# Side-chain replacements in a minibinder against Aphanomyces shikimate kinase

The target is shikimate kinase from Aphanomyces, possibly a single domain of it: MDSTALEGPVLVYLVGWPGTGKQTIGHAMQRLVPTCHFFSNHHVIDLAKAIAGPRGSASPSYQRIRGDVHANAVDLLLSQLRATNAPAIMTGAHAGGAGDVGVFGNVYAAATHAGIPVVGVLLRCSLEENKRRVATDERQGRKLTNPDDLDTIYATKTLFDAVPHPIDLDVTQMSPDEAAHCIWTHVRHVRNNLP

The starting binder has 87 residues: SLKEDLIMAFKLLALAFADFPEVVEILKKGIEELEKEGLTDEEIKEIFKKVAEKALEVWEKQIGGEIPEENIGADNFARNALRVFVQ

Helices 1 and 4 of the binder meet a mostly helical surface of the target, running from V101 to H113. The target's Q63 and a loop carrying F160, A162, V163 and P164 also border the site. All structures and outcomes here come from computational prediction, not measurement, and real binding may differ.

## Trial 1: M8→L

Binder M8, in helix 1, lies against the target's Y108, V163 and P164. With M8→L, predicted binding is essentially unchanged, and the starting design remains the running best. Leucine keeps Y108 and P164 but loses V163, while binder L12 loses Y108. Either hydrophobic side chain seems adequate here.

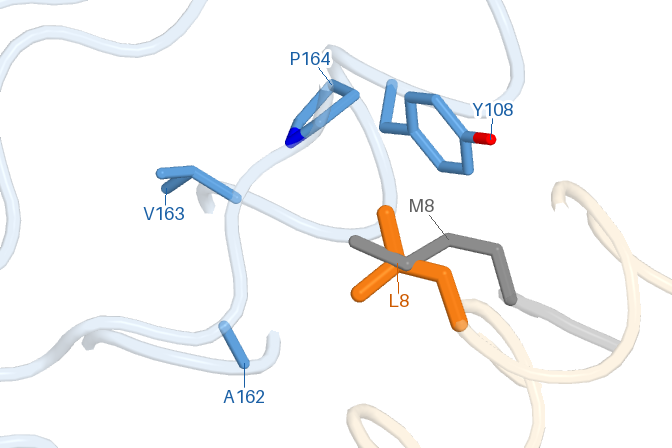
M8→L beside target Y108, A162, V163 and P164, with the old side chain gray, the new one orange and target residues blue. Here and below, any dashes link polar atoms that lie close in one sampled model; the text follows the consensus of the predictions, so the two can differ.

## Trial 2: F77→Q

In helix 4, the ring of binder F77 covers the target's G102 and G105. F77→Q is predicted to bind worse and is dropped. The variant has no reliable placement on the target, so its contacts cannot be read. Glycines leave a helix backbone exposed, and a flat, nonpolar ring probably covers that surface better than a flexible amide.

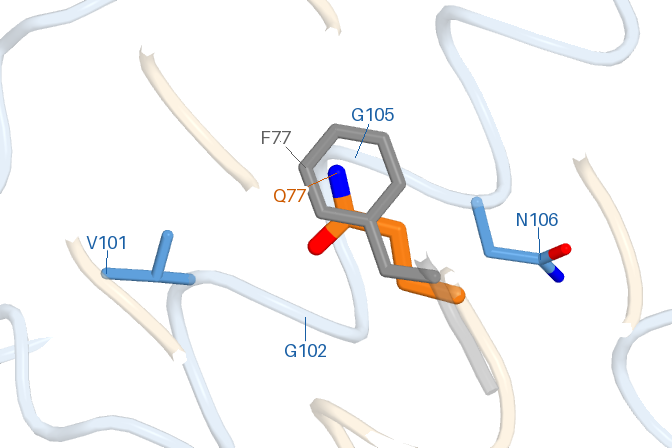
F77→Q near target V101, G102, G105 and N106.

## Trial 3: F77→H

F77→H puts a different ring in place of the phenylalanine over target G102 and G105. This variant is predicted to bind far worse, and F77 stays. Again the modelled position of the binder is uncertain. Histidine is smaller and more polar, which suggests that ring shape without phenylalanine's hydrophobic surface is insufficient.

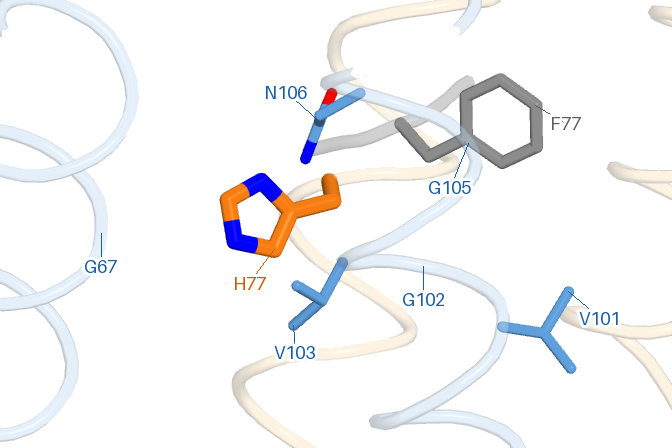
F77→H, overlaid on the earlier design's pose, near target G102, V103, G105 and N106.

## Trial 4: D5→A

D5→A removes a charge from binder helix 1, where the aspartate rests against target T112. The design is predicted to bind about as well as before, so the running best stands. Alanine only grazes target Y108 and T112, implying that the aspartate's contact contributes little.

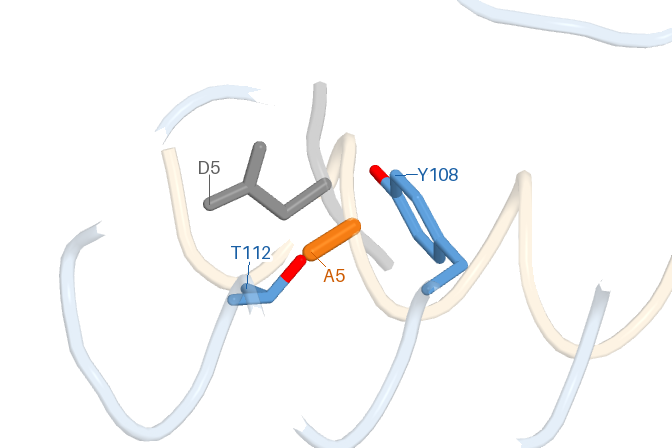
D5→A beside target Y108 and T112.

## Trial 5: L15→T

Binder L15, further along helix 1, touches the target's V101. The replacement L15→T is predicted to bind worse and is not kept. Threonine still reaches V101, so no lost contact explains the result. Its smaller, partly polar side chain may bury the valine less well, and threonine also suits a helix less than leucine does.

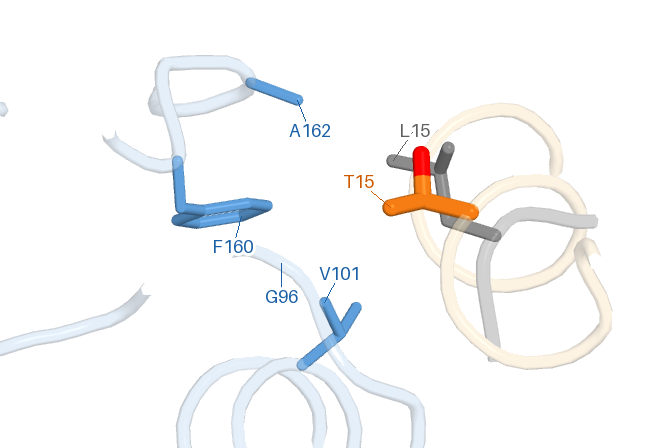
L15→T with target G96, V101, F160 and A162.

## Trial 6: A9→L

A9→L enlarges a binder residue in helix 1 that makes only glancing contact with target Y108. The variant is predicted to bind better and becomes the running best. Leucine sits against both Y108 and A109 of the target, probably filling nonpolar space that alanine leaves open.

Other contacts shift too. Binder I72 meets target Q63, binder R83 forms a salt bridge with target D75, and binder L12 loses target F160. The gain therefore need not be entirely local.

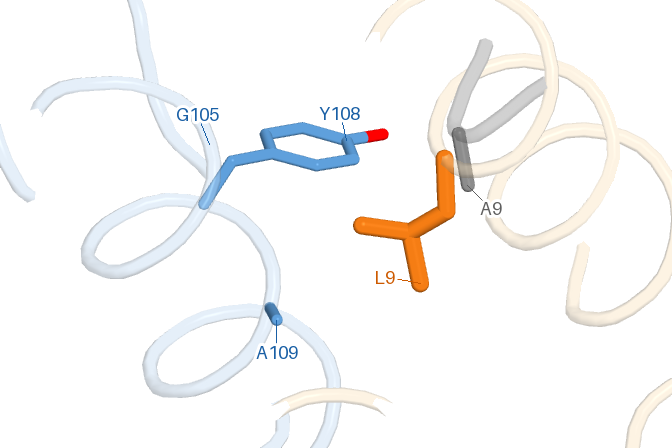
A9→L facing target G105, Y108 and A109.

## Trial 7: V84→K

Binder V84, in helix 4, lies against target H113 and shares a backbone hydrogen bond with it. With V84→K, the design is predicted to bind better, and the running best now carries A9→L + V84→K.

Lysine preserves both interactions with H113, adds contact with target A110 and forms a salt bridge with target D75, while binder R83 loses its own. Lysine likely suits the position because its hydrocarbon stem can lie along the target while its charged tip reaches the aspartate.

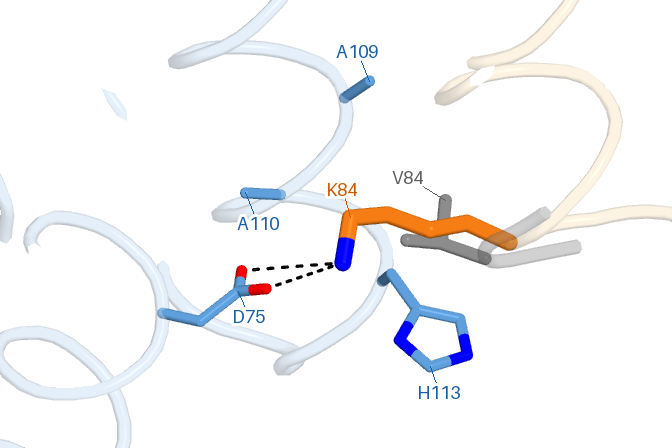
V84→K among target D75, A109, A110 and H113.

## Trial 8: F77→Q

F77→Q is now applied to the new running best, in which binder F77 still covers target G102 and G105. The result is predicted to bind far worse, so phenylalanine is retained.

Glutamine hydrogen-bonds to target H70 and N106 and touches G102, V103 and N106, but leaves G105. Helix 1 contacts also rearrange, with binder L9 losing target Y108 and binder A16 losing target V101. The new hydrogen bonds apparently cannot make up for the nonpolar ring, consistent with both earlier trials at this position.

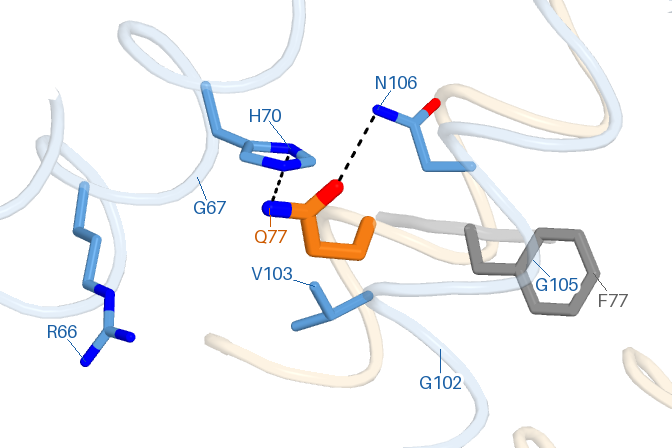
F77→Q near target H70, G102, V103, G105 and N106.

## Trial 9: L12→I

In helix 1, binder L12 nestles against the target's aromatic F104 and Y108. Its isomer, introduced by L12→I, is predicted to bind worse and is discarded. Isoleucine touches the same residues, and binder F77 even gains target N106, so the contacts do not account for the decline. Branching closer to the backbone may fit the rings, or the helix, less comfortably.

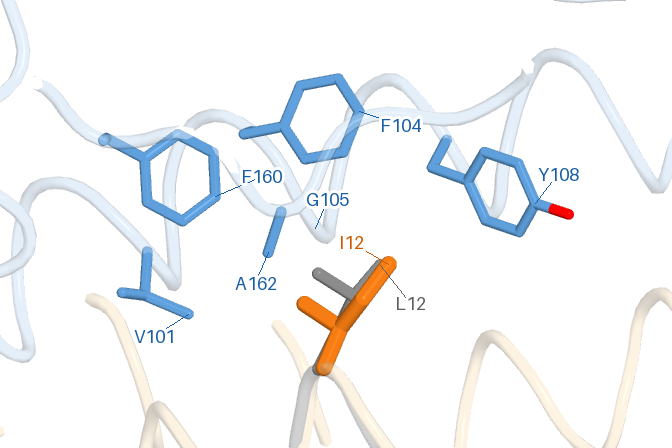
L12→I beside target V101, F104, Y108 and F160.

## Trial 10: F85→E

Binder F85, at the far end of helix 4, spans target A109, T112 and H113. After F85→E the design is predicted to bind worse, leaving the running best unchanged.

Glutamate only brushes H113. Binder K84 loses target A110 and its backbone hydrogen bond to H113, and binder D5 loses target T112. Binder F48 and A81 pick up interactions with H113, and binder M8 with target P164, without making good the loss. A charged side chain is probably a poor substitute for the ring's broad nonpolar cover.

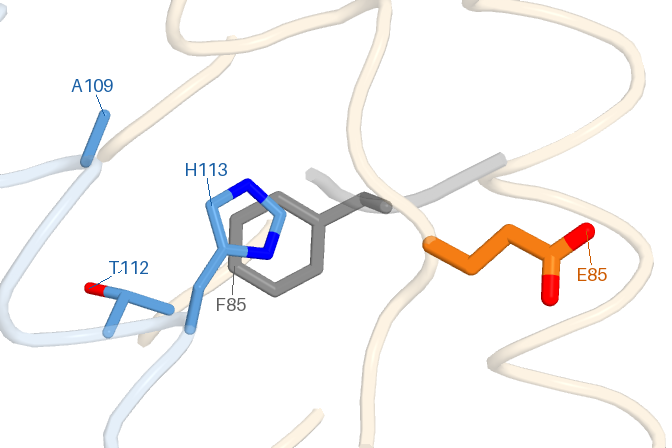
F85→E facing target A109, T112 and H113.

## Trial 11: I72→F

I72→F places an aromatic ring in binder helix 4, where isoleucine touches target Q63. The prediction shows no clear change in binding, and I72 stays. Phenylalanine also touches only Q63, so its extra bulk appears to find nothing more to cover.

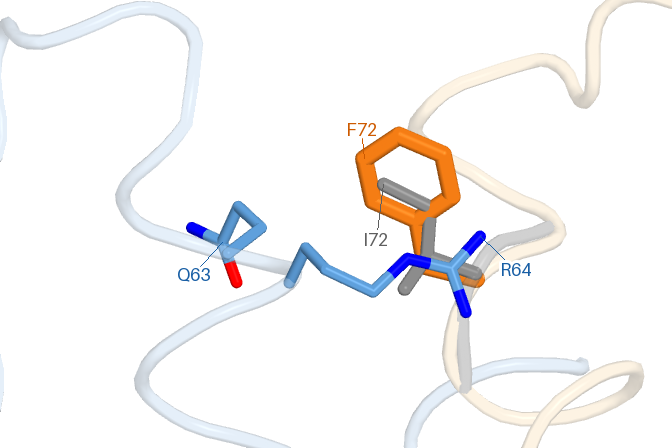
I72→F near target Q63 and R64.

## Trial 12: D5→Y

Binder D5 still rests against target T112 when D5→Y is tried. The tyrosine variant is predicted to bind worse and is set aside. It keeps T112, and binder M8 gains target P164, so the contacts offer no clear cause. Because alanine was tolerated earlier, added bulk is a more plausible reason than lost charge.

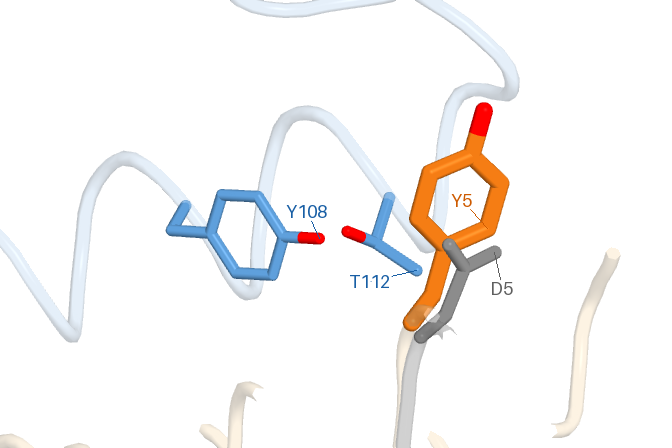
D5→Y beside target Y108 and T112.

## Trial 13: K84→E

K84→E reverses the charge of the binder residue that pairs with target D75 and touches A110 and H113. This design is predicted to bind far worse, and lysine is kept. Glutamate retains the interactions with H113 but loses A110 and brings a negative charge close to D75. Repulsion in place of attraction is the likely cause. Together with the valine result, this points to a preference for positive charge here.

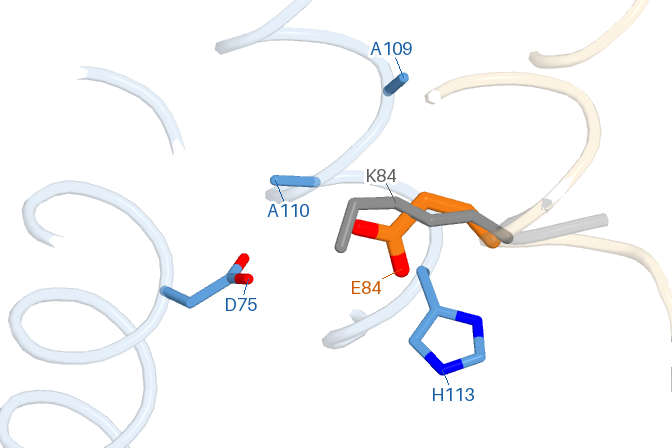
K84→E among target D75, A109, A110 and H113.

## Trial 14: L15→T

L15→T is repeated in the design carrying A9→L + V84→K, where binder L15 still contacts target V101. Once more the variant is predicted to bind worse and is not adopted. Threonine keeps V101, and binder L12 now touches it too, so the contacts again leave the loss unexplained. The agreement between the two backgrounds suggests that leucine's larger nonpolar side chain, or its helix preference, matters.

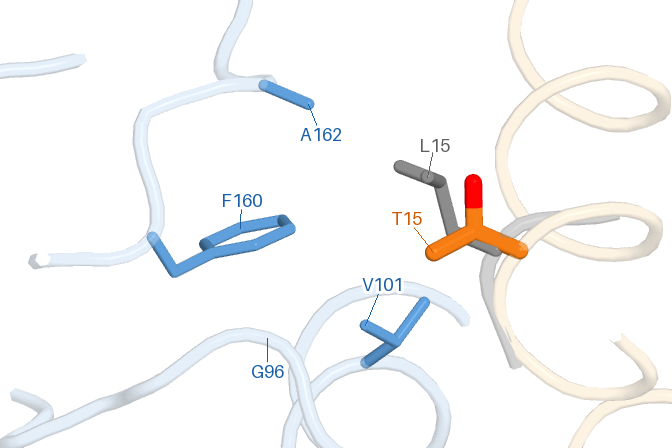
L15→T with target G96, V101, F160 and A162.

## Trial 15: G73→Y

Binder G73, in helix 4, has no side chain and only skims target G102. G73→Y is predicted to bind better, and it joins A9→L + V84→K in the running best.

Tyrosine hydrogen-bonds to target Q63 and lies against R66, G67, G99, G102 and V103. Nearby, binder N76 gains hydrogen bonds to target D68 and N106, and binder F77 gains contact with N106. The target's glycines probably leave a hollow that the ring can fill while the tyrosine keeps a polar partner. Replacing glycine may also steady the binder's helix.

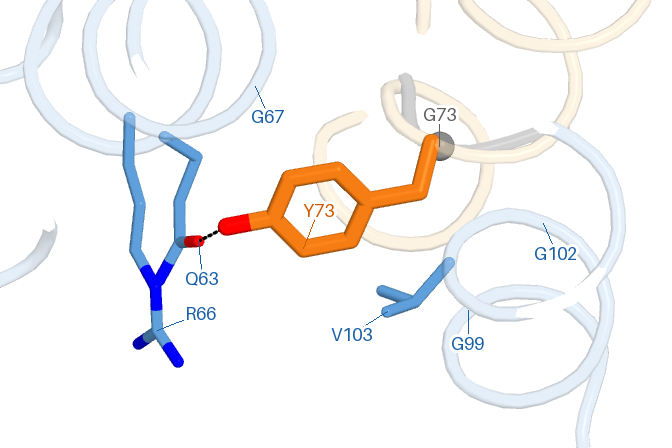
G73→Y among target Q63, R66, G67, G99, G102 and V103.

## Trial 16: F85→D

F85→D substitutes a short acid for the binder ring covering target A109, T112 and H113. The variant is predicted to bind far worse, so F85 remains.

Aspartate makes only marginal contact with H113. Binder D5 loses target T112, and binder N76 loses its hydrogen bonds to target D68 and N106, although binder M8, F48 and Y73 gain interactions. As with glutamate, trading nonpolar cover for charge seems to unsettle the interface beyond the replaced residue.

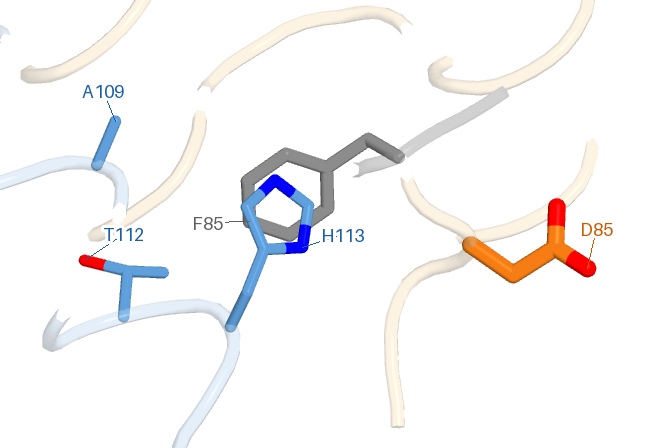
F85→D facing target A109, T112 and H113.

## Trial 17: E69→H

Binder E69, in helix 4, leans against target Q63. E69→H leaves predicted binding about the same and is not carried forward. Histidine makes only faint contact with target P60 and Q63, suggesting that the glutamate's contact is dispensable.

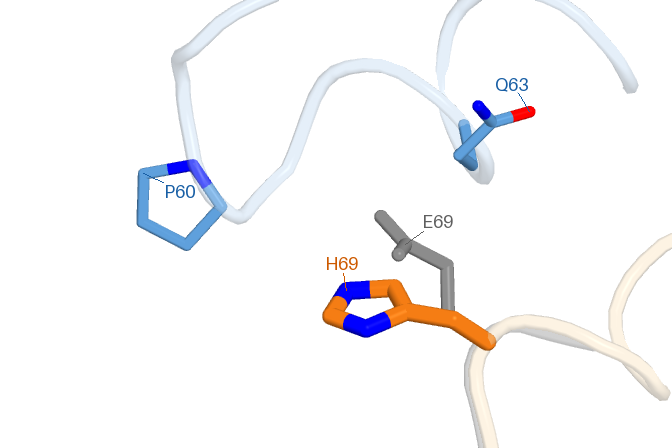
E69→H near target P60 and Q63.

## Trial 18: E69→Q

E69→Q neutralizes the same binder glutamate beside target Q63 while preserving its size. The variant is predicted to bind much as the running best does, and E69 stays. Like histidine, glutamine just grazes target P60 and Q63, so the negative charge appears unimportant here.

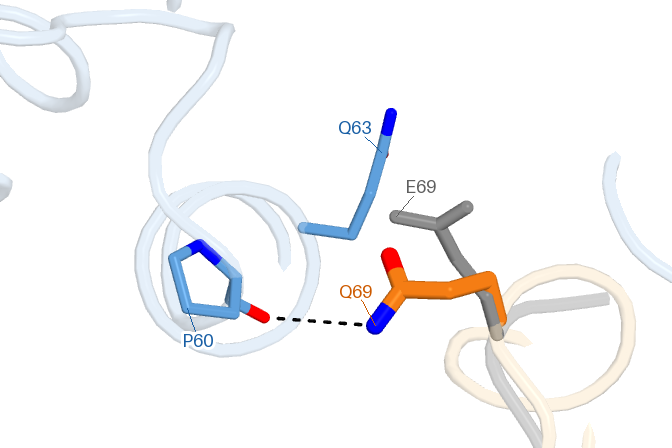
E69→Q near target P60 and Q63.

## The final design

The best design overall carries A9→L + G73→Y + V84→K. It is predicted to bind far better than the start, and its interface is modelled with confidence.

Final sequence: SLKEDLIMLFKLLALAFADFPEVVEILKKGIEELEKEGLTDEEIKEIFKKVAEKALEVWEKQIGGEIPEENIYADNFARNALRKFVQ

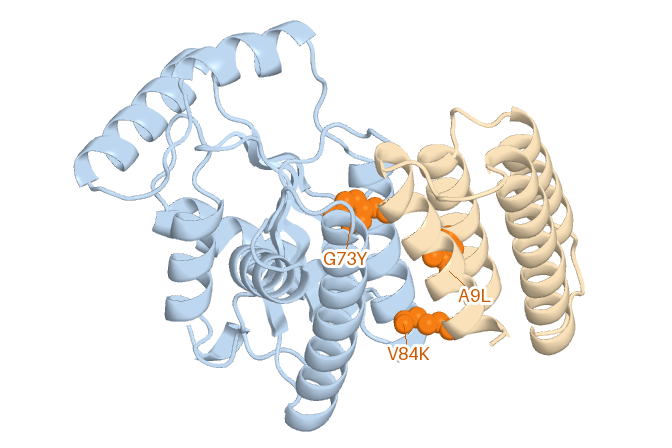
The whole final complex, with the target pale blue, the binder pale orange and the side chains that differ from the start as orange spheres.

## What this target wants from a binder

On binder helix 1, the predictions favor leucines: L9 against target Y108 and A109, L12 against F104 and Y108, and L15 against V101. Isoleucine at 12 and threonine at 15 are disfavored even though they keep those contacts.

On helix 4, they favor large aromatic side chains over the target's small residues. Binder Y73 occupies the space around G67, G99 and G102, F77 covers G102 and G105, and F85 spans A109, T112 and H113. Binder K84 supplies a positive charge opposite target D75. Binder N76 and N80 hydrogen-bond to target N106, and N76 also to D68, though neither asparagine was varied.

The predictions argue against glutamine or histidine at binder position 77, acids at 84 or 85, and tyrosine at 5. Positions 8, 69 and 72 tolerate the replacements tried, without gain. Overall, the predictions favor filling open space with well-fitted nonpolar or aromatic side chains and matching the charge of target D75 with its opposite.